The target was a DksA C4-type domain-containing protein from Bacillaceae.

Target sequence: MYESIRHELLVMRDELKQSLYRNTASTNPQVRQYIQDDLDDVERALLKLEIGVFGVDESTGAQIPYHKLSALPTARTEEEIMYH

Starting nanobody, numbered sequentially along the chain: QVQLQESGGGLVQAGGSLRLSCAASGHTFSTSIVGWFRQAPGKEREFVGAIFEGGVKLSYADSVKDRFTISRDNAKNTVYLEMNNLKPEDTAVYYCAAIIDTASPRRRRPTEVYWGQGTQVTVSS

Here is the predicted structure of the unmutated complex.
Amino acid sequence: MYESIRHELLVMRDELKQSLYRNTASTNPQVRQYIQDDLDDVERALLKLEIGVFGVDESTGAQIPYHKLSALPTARTEEEIMYH
Amino acid sequence: QVQLQESGGGLVQAGGSLRLSCAASGHTFSTSIVGWFRQAPGKEREFVGAIFEGGVKLSYADSVKDRFTISRDNAKNTVYLEMNNLKPEDTAVYYCAAIIDTASPRRRRPTEVYWGQGTQVTVSS
């Protein structure tokens, strides 16, 4: 069950969409591209939740521990979630 | 521009086998997550299994475990669902879906789910 993570992703999506709208005409194009890239990552994670494939390391097939997914819900692999 | 097409459905006796295919045009499956789903009349669509880049497979329903196998043929840009020991309960329209993400450092398009049109599988008792 990923209800808390889904809620976080939905909040992130709304915030990123609002940021794009507020900054459409005057924002540095590189900054707008970073915001768009982040939004794409969030929407991909939401699509994975929608179709039921969320939480799996896409390179190994192993289940990613919940606490790591909670820290970075947009991760595609466990390796992306580094502790340094 | 991306289109998915399922094939291989049909009528089969209980205990029989079918192999479904999901072929993509307009994009390669190399960076895609491809899932198989099914929907029986009057029921919600349910997840059957998925394959990730690198050939990683997932099977969810206990009722299909050890009977269904997912594989990918990159040369044909096709994902398969091999169904063995079919039961009347497996009767449904089967769909493939893909989460397609263009491998590019400057992504210009949103990640999207693409659905096939579905193929009917009917298992007679």

All structures and changes in binding described here came from computation, not experiment.

## Candidate 1: Positions 33, 109 and 112

The first candidate combined Ile33Arg, Arg109Asn and Glu112Ile in the nanobody. Ile33 had rested against target Lys48, while Arg109 and Glu112 only grazed target Asp40 and Leu47, respectively. The combination was predicted to be harmful and gave no reliable binding geometry. An arginine beside Lys48 might have been repelled, but no replacement was tested alone.

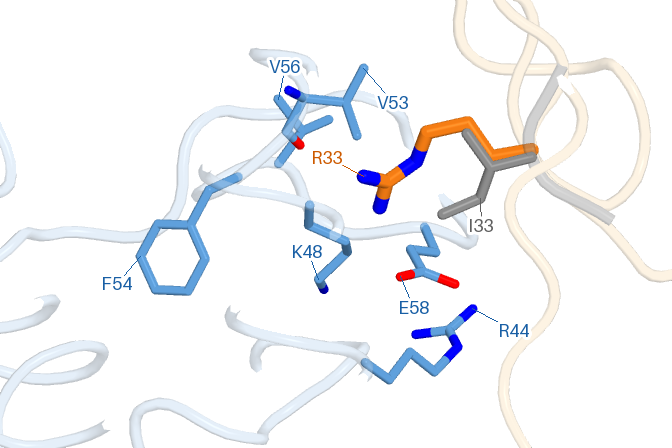
Ile33Arg overlaid on the starting pose near target Lys48 and Val53, with the old side chain gray, the new one orange and target residues blue. Dashes in these pictures mark polar contacts in a single prediction; some don't hold up in repeat predictions, and the text doesn't count them.

## Candidate 2: Position 52

Phe52Leu changed a CDR2 residue that lay against target Val53, Val56 and Glu58. This was predicted to be damaging, and the nanobody could not be placed with confidence. Leucine is also hydrophobic, so the ring's breadth and flatness probably mattered on this target loop.

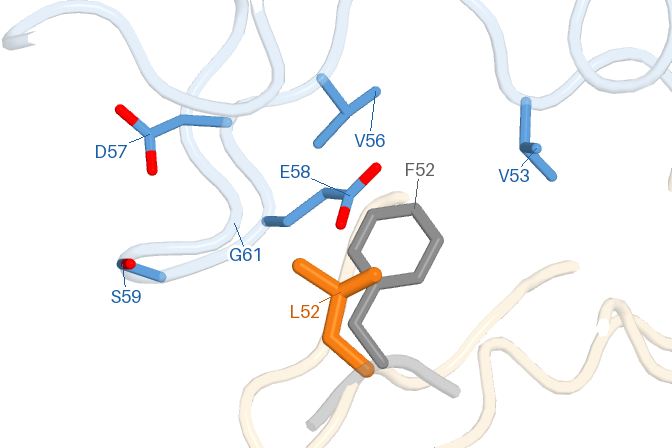
Phe52Leu beside target Val53, Val56 and Glu58.

## Candidate 3: Position 111

Thr111Tyr enlarged a CDR3 side chain that touched target Arg44. The replacement was predicted to be helpful, making this the running best. Tyrosine kept the Arg44 contact and added a hydrogen bond to target Arg76, although binder Asp101 lost its salt bridge to Arg76. An aromatic ring offers arginine a broad surface, which may explain the gain.

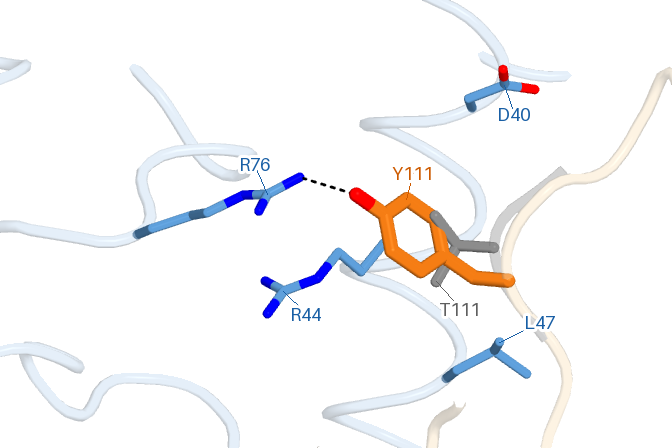
Thr111Tyr with target Arg44 and Arg76.

## Candidate 4: Positions 52, 58 and 113

Phe52Trp, Leu58Phe and Val113Thr came together. Phe52 covered the target loop, Leu58 met its Val56, and Val113 touched target Leu47 and Ile51. The set was predicted to be harmful, with an uncertain pose. Larger rings may have crowded the loop, or threonine may have suited its hydrophobic neighbours poorly.

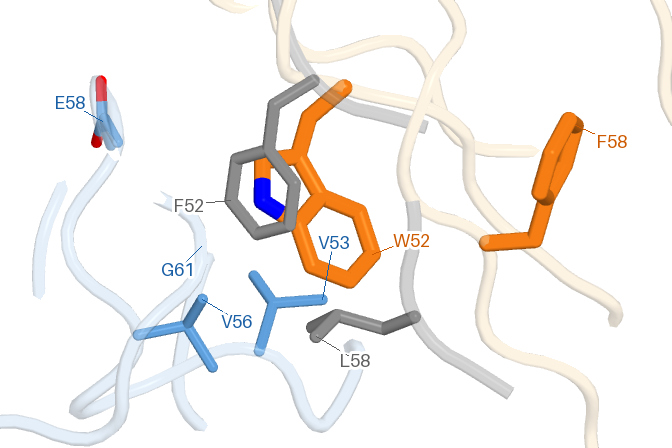
Phe52Trp and Leu58Phe near target Val53, Val56 and Glu58.

## Candidate 5: Positions 53, 56 and 111

This candidate carried Glu53Arg, Val56Thr and Tyr111Val. Binder Glu53 had no consistent partner, binder Val56 touched target Thr60, and Tyr111 engaged target Arg44 and Arg76. Together they were predicted to be very damaging, and no dependable complex emerged. Losing the tyrosine was a plausible cause, though it was not isolated here.

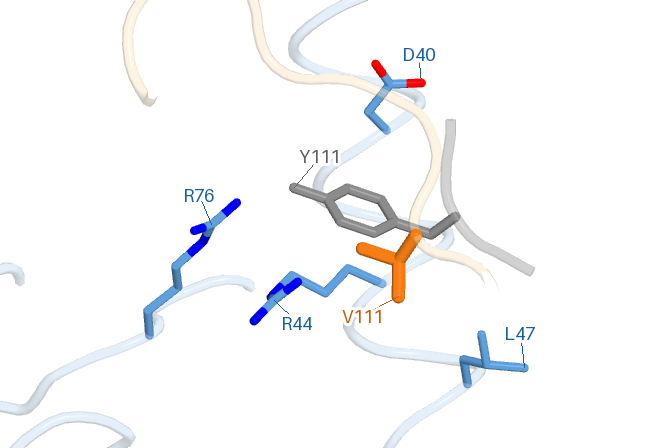
Tyr111Val near target Arg44 and Arg76.

## Candidate 6: Positions 33, 52 and 111

Ile33Leu, Phe52Asp and Tyr111Ser altered the contacts with target Lys48, the Val56 loop and the two arginines, respectively. The result was predicted to be strongly harmful, leaving the binding mode unresolved. Two aromatic rings disappeared at once, and the aspartate may also have been repelled by target Glu58.

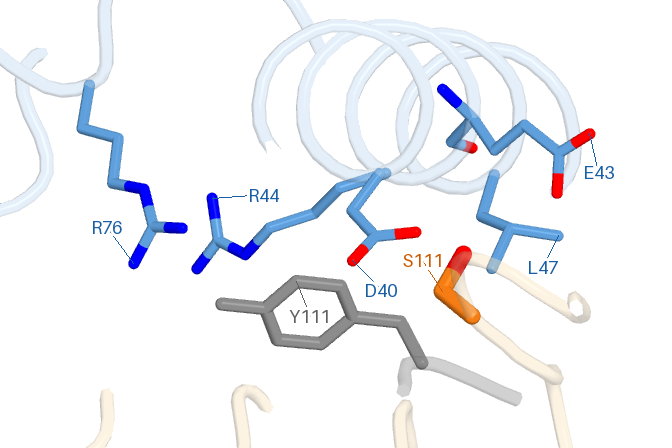
Tyr111Ser overlaid on the earlier pose, near target Arg44 and Arg76.

## Candidate 7: Positions 110, 111 and 113

Pro110Lys, Tyr111Asn and Val113Phe all fell in CDR3. The old residues touched target Asp40, the arginine pair, and Leu47 and Ile51, respectively. These replacements were predicted to be highly damaging, and no trustworthy pose was found. Asparagine can form hydrogen bonds but lacks tyrosine's reach, and removing proline may have loosened the loop.

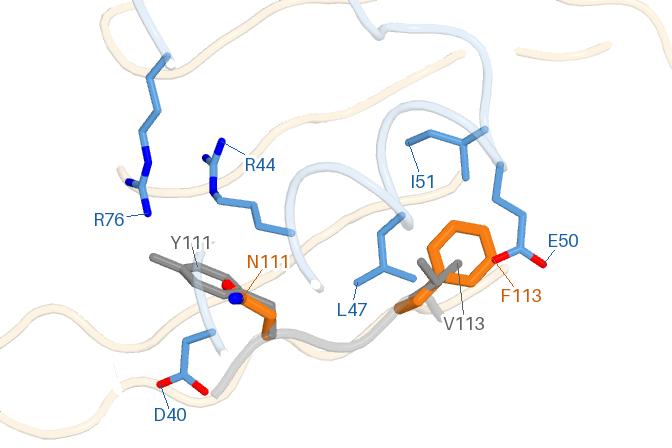
Tyr111Asn and Val113Phe near target Arg44, Leu47, Ile51 and Arg76.

## Candidate 8: Position 111

Tyr111Arg alone replaced the ring that met target Arg44 and Arg76. It was predicted to be harmful, and the nanobody's placement became uncertain. Length was apparently not enough, and a positive charge probably sat badly beside two arginines.

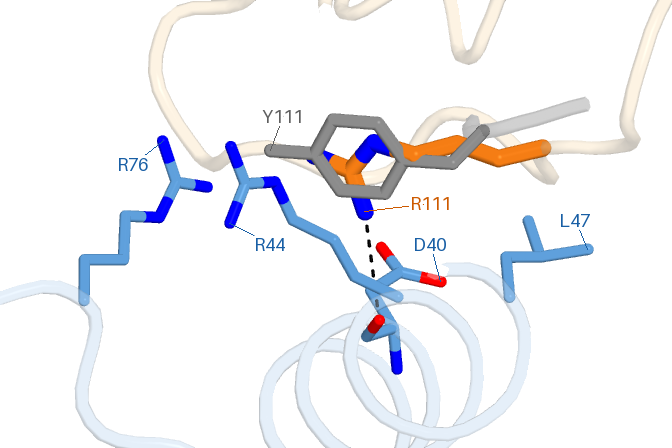
Tyr111Arg near target Arg44 and Arg76.

## Candidate 9: Positions 58, 99 and 112

Next came Leu58Ile, Ile99Pro and Glu112Lys. Leu58 contacted target Val56, Ile99 nestled against target Leu47, Lys48 and Ile51, and Glu112 brushed Leu47. The trio was predicted to be severely damaging, without a credible pose. Proline could have distorted the base of CDR3, although the other replacements may have contributed.

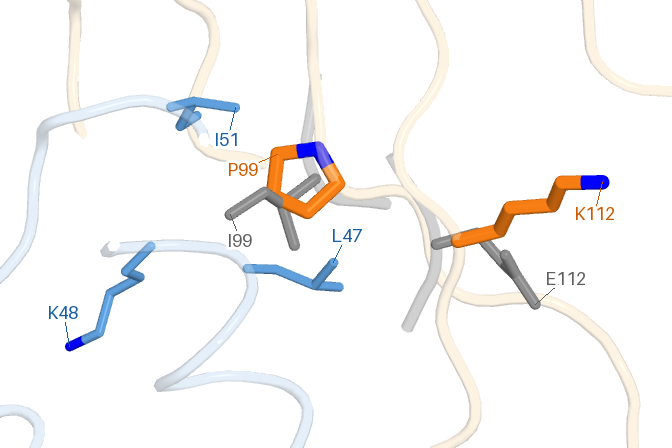
Ile99Pro and Glu112Lys overlaid on the earlier pose, near target Leu47, Lys48 and Ile51.

## Candidate 10: Position 111

Tyr111Leu put an aliphatic side chain where tyrosine had touched target Arg44 and hydrogen-bonded to Arg76. This was predicted to be harmful, and the arrangement of the complex was unclear. Hydrophobic bulk seemed a poor substitute for a flat ring with a polar tip.

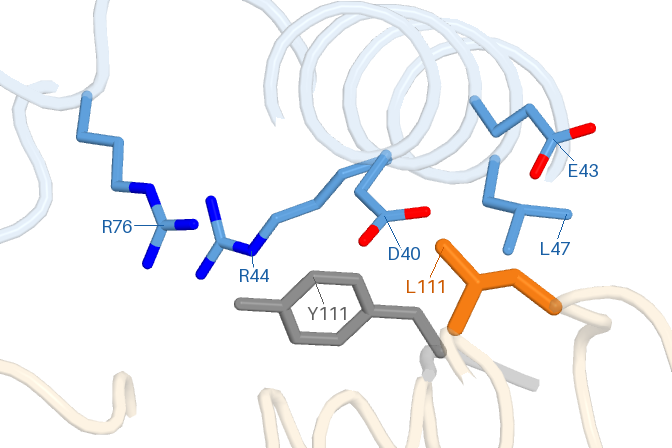
Tyr111Leu near target Arg44 and Arg76.

## Candidate 11: Positions 56, 101 and 109

Val56Thr, Asp101Arg and Arg109Pro were combined. In the running best, binder Val56 touched target Thr60, Asp101 had no stable partner, and Arg109 formed a salt bridge with target Glu43. The combination was predicted to be advantageous and was carried forward.

Arg101 formed a salt bridge with target Asp40, Pro109 stayed against Glu43, and Thr56 made no lasting contact. Binder Ser59 gained a hydrogen bond to the backbone of target Gly61, and binder Trp115 reached target Ile51. Meanwhile, Phe52 lost target Val53 and Tyr111 lost its bond to Arg76. Reversing a charge near acidic Asp40 may have helped, but the credit could not be divided.

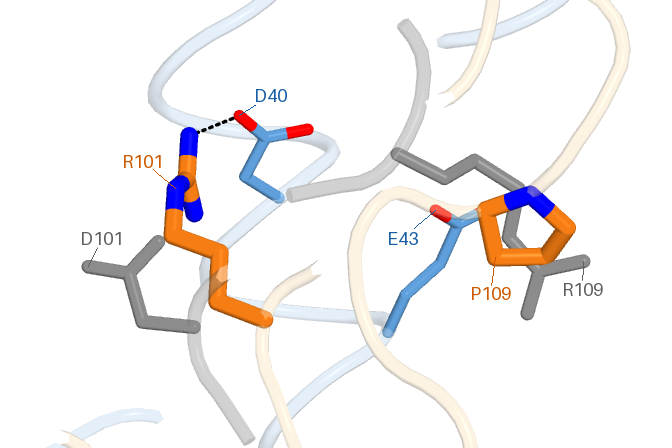
Arg109Pro and Asp101Arg with target Asp40 and Glu43.

## Candidate 12: Position 111

Tyr111Val was now tried alone, with the tyrosine lying across target Asp40, Arg44 and Leu47. The replacement was predicted to be very harmful, and no convincing pose remained. Since the Arg76 hydrogen bond was already absent, the ring's surface itself appeared to matter.

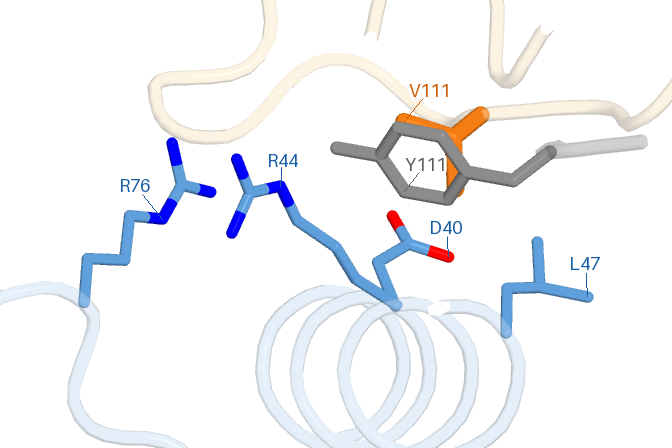
Tyr111Val near target Asp40, Arg44 and Leu47.

## Candidate 13: Position 52

Phe52Asn swapped the ring against target Val56 and Glu58 for a small amide. This was predicted to be highly damaging, and the complex could not be modelled reliably. Like leucine, asparagine probably failed to cover the loop, and it also gave up hydrophobic character.

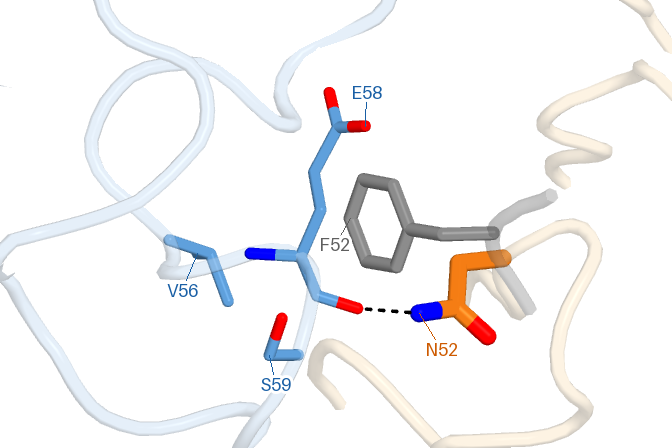
Phe52Asn near target Val56 and Glu58.

## Candidate 14: Positions 53, 57 and 111

Glu53Arg and Lys57Ile accompanied Tyr111Val. Glu53 had skimmed target Arg44 and Arg76, Lys57 touched target Ser59, and Tyr111 spanned target Asp40, Arg44 and Leu47. The set was predicted to be strongly harmful, with the pose again in doubt. Tyr111Val alone had done similar damage, so little could be learned about its companions.

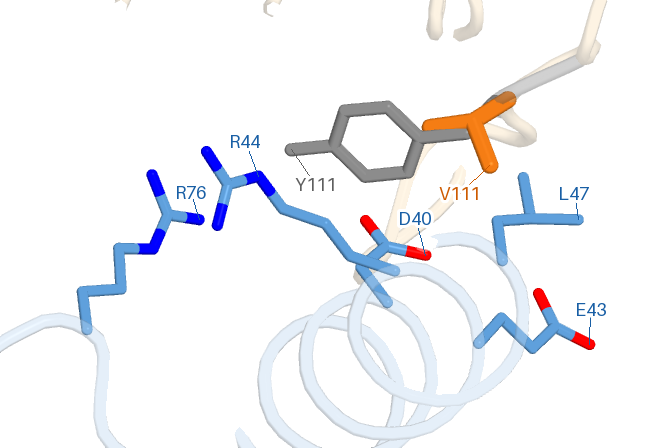
Tyr111Val overlaid on the earlier pose, near target Asp40, Arg44 and Leu47.

## Candidate 15: Positions 57, 99 and 109

This candidate brought Lys57Val, Ile99Met and Pro109Gly. Lys57 had met target Ser59, Ile99 touched target Leu47, Lys48 and Ile51, and Pro109 leaned on target Glu43. The combination was predicted to be highly advantageous and became the running best.

Val57 contacted target Glu58, Ser59 and Thr60, Met99 kept isoleucine's partners, and Gly109 only brushed target Asp40. Binder Arg106 reached target Gln36 and took over the Asp40 salt bridge from Arg101. Binder Ile33 and Pro110 lost their contacts with Lys48 and Asp40, and binder Glu53 came near the like-charged target Glu58. Valine's wider contact or a more flexible CDR3 could have driven the gain, but neither was isolated.

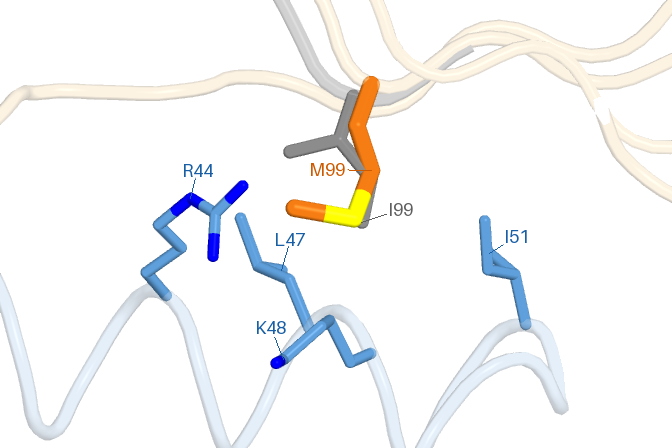
Ile99Met beside target Leu47, Lys48 and Ile51.

## Candidate 16: Position 111

Tyr111Gly removed a side chain that now both touched and hydrogen-bonded to target Arg44. It was predicted to be severely damaging. Glycine merely grazed target Leu47, while binder Arg107 lost its salt bridge to target Asp37 and binder Arg108 lost contact with target Asp41. The tyrosine may therefore have helped hold the surrounding loop in place.

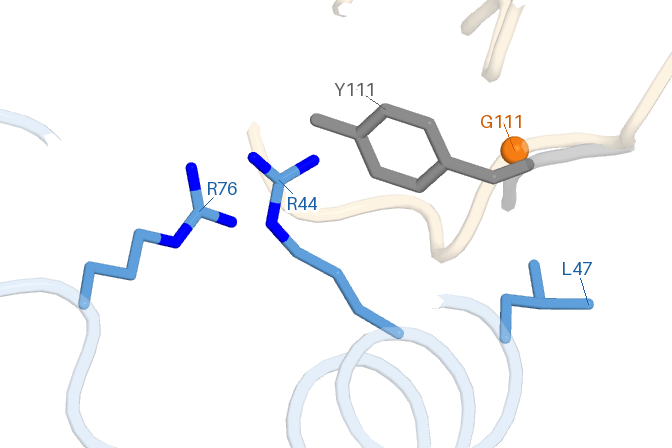
Tyr111Gly near target Arg44, Leu47 and Arg76.

## Candidate 17: Positions 32, 99 and 113

Ser32Asp and Val113Leu were joined by the reversion Met99Ile. Ser32 had no regular partner, Met99 touched target Leu47, Lys48 and Ile51, and Val113 met Leu47 and Ile51. The three were predicted to be helpful together and were kept.

Asp32 formed a salt bridge with target Arg44, despite lying near target Glu58, while binder Glu53 lost both its own Arg44 bridge and its closeness to Glu58. Ile99 retained methionine's partners, and Leu113 lay against target Glu50 and Ile51. Binder Ile33 gained target Lys48 and Val53, and Thr56 hydrogen-bonded to the backbone of Glu58, which Val57 no longer touched. A better-placed acid and closer hydrophobic packing were both plausible explanations.

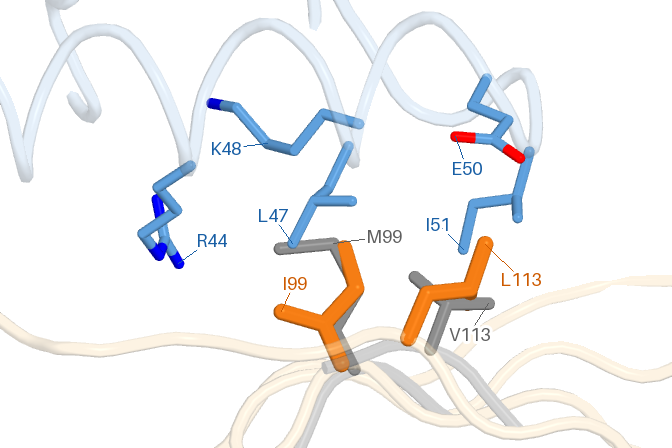
Met99Ile and Val113Leu with target Leu47, Lys48, Glu50 and Ile51.

## What the predictions favored

Candidate 17 was the overall best, with a confidently modelled interface and predicted binding far better than the start. It carried Ser32Asp, Val56Thr, Lys57Val, Asp101Arg, Arg109Gly, Thr111Tyr and Val113Leu.

Final sequence: QVQLQESGGGLVQAGGSLRLSCAASGHTFSTDIVGWFRQAPGKEREFVGAIFEGGTVLSYADSVKDRFTISRDNAKNTVYLEMNNLKPEDTAVYYCAAIIRTASPRRRGPYELYWGQGTQVTVSS

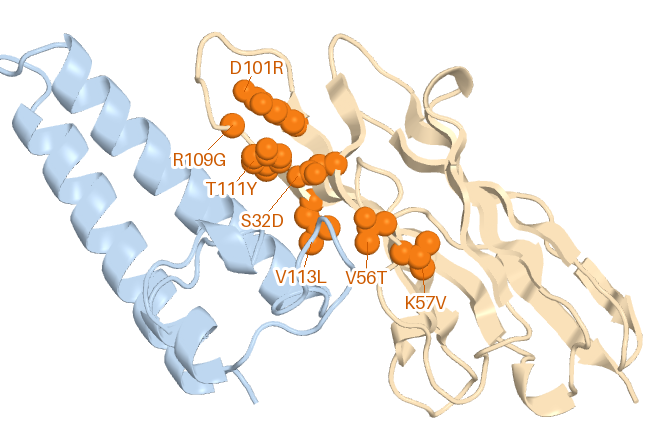
The final complex, with the target pale blue, the binder pale orange and side chains that differ from the start as orange spheres.

The predictions most clearly favored two aromatic binder residues: Tyr111 against target Arg44, near Arg76, and Phe52 against target Val56 and Glu58. Around them, the models placed hydrophobic side chains at binder positions 33, 37, 47, 58, 99 and 113, covering target Leu47, Lys48, Ile51, Val53 and Val56. Either isoleucine or methionine fitted at 99.

The favored design also matched the target's charges. Binder Arg106, Arg107 and Arg108 paired with target Asp40, Asp37 and Asp41, respectively, and binder Asp32 paired with Arg44, while Thr56 bonded to the target loop's backbone. These roles rested on modelled contacts rather than single replacements.

Above all, the predictions argued against trading either aromatic ring for a smaller or aliphatic side chain, or putting a positive charge at 111. Proline at 99, arginine at 33 and larger rings at 52 and 58 also looked unfavorable, though each was seen only alongside other replacements.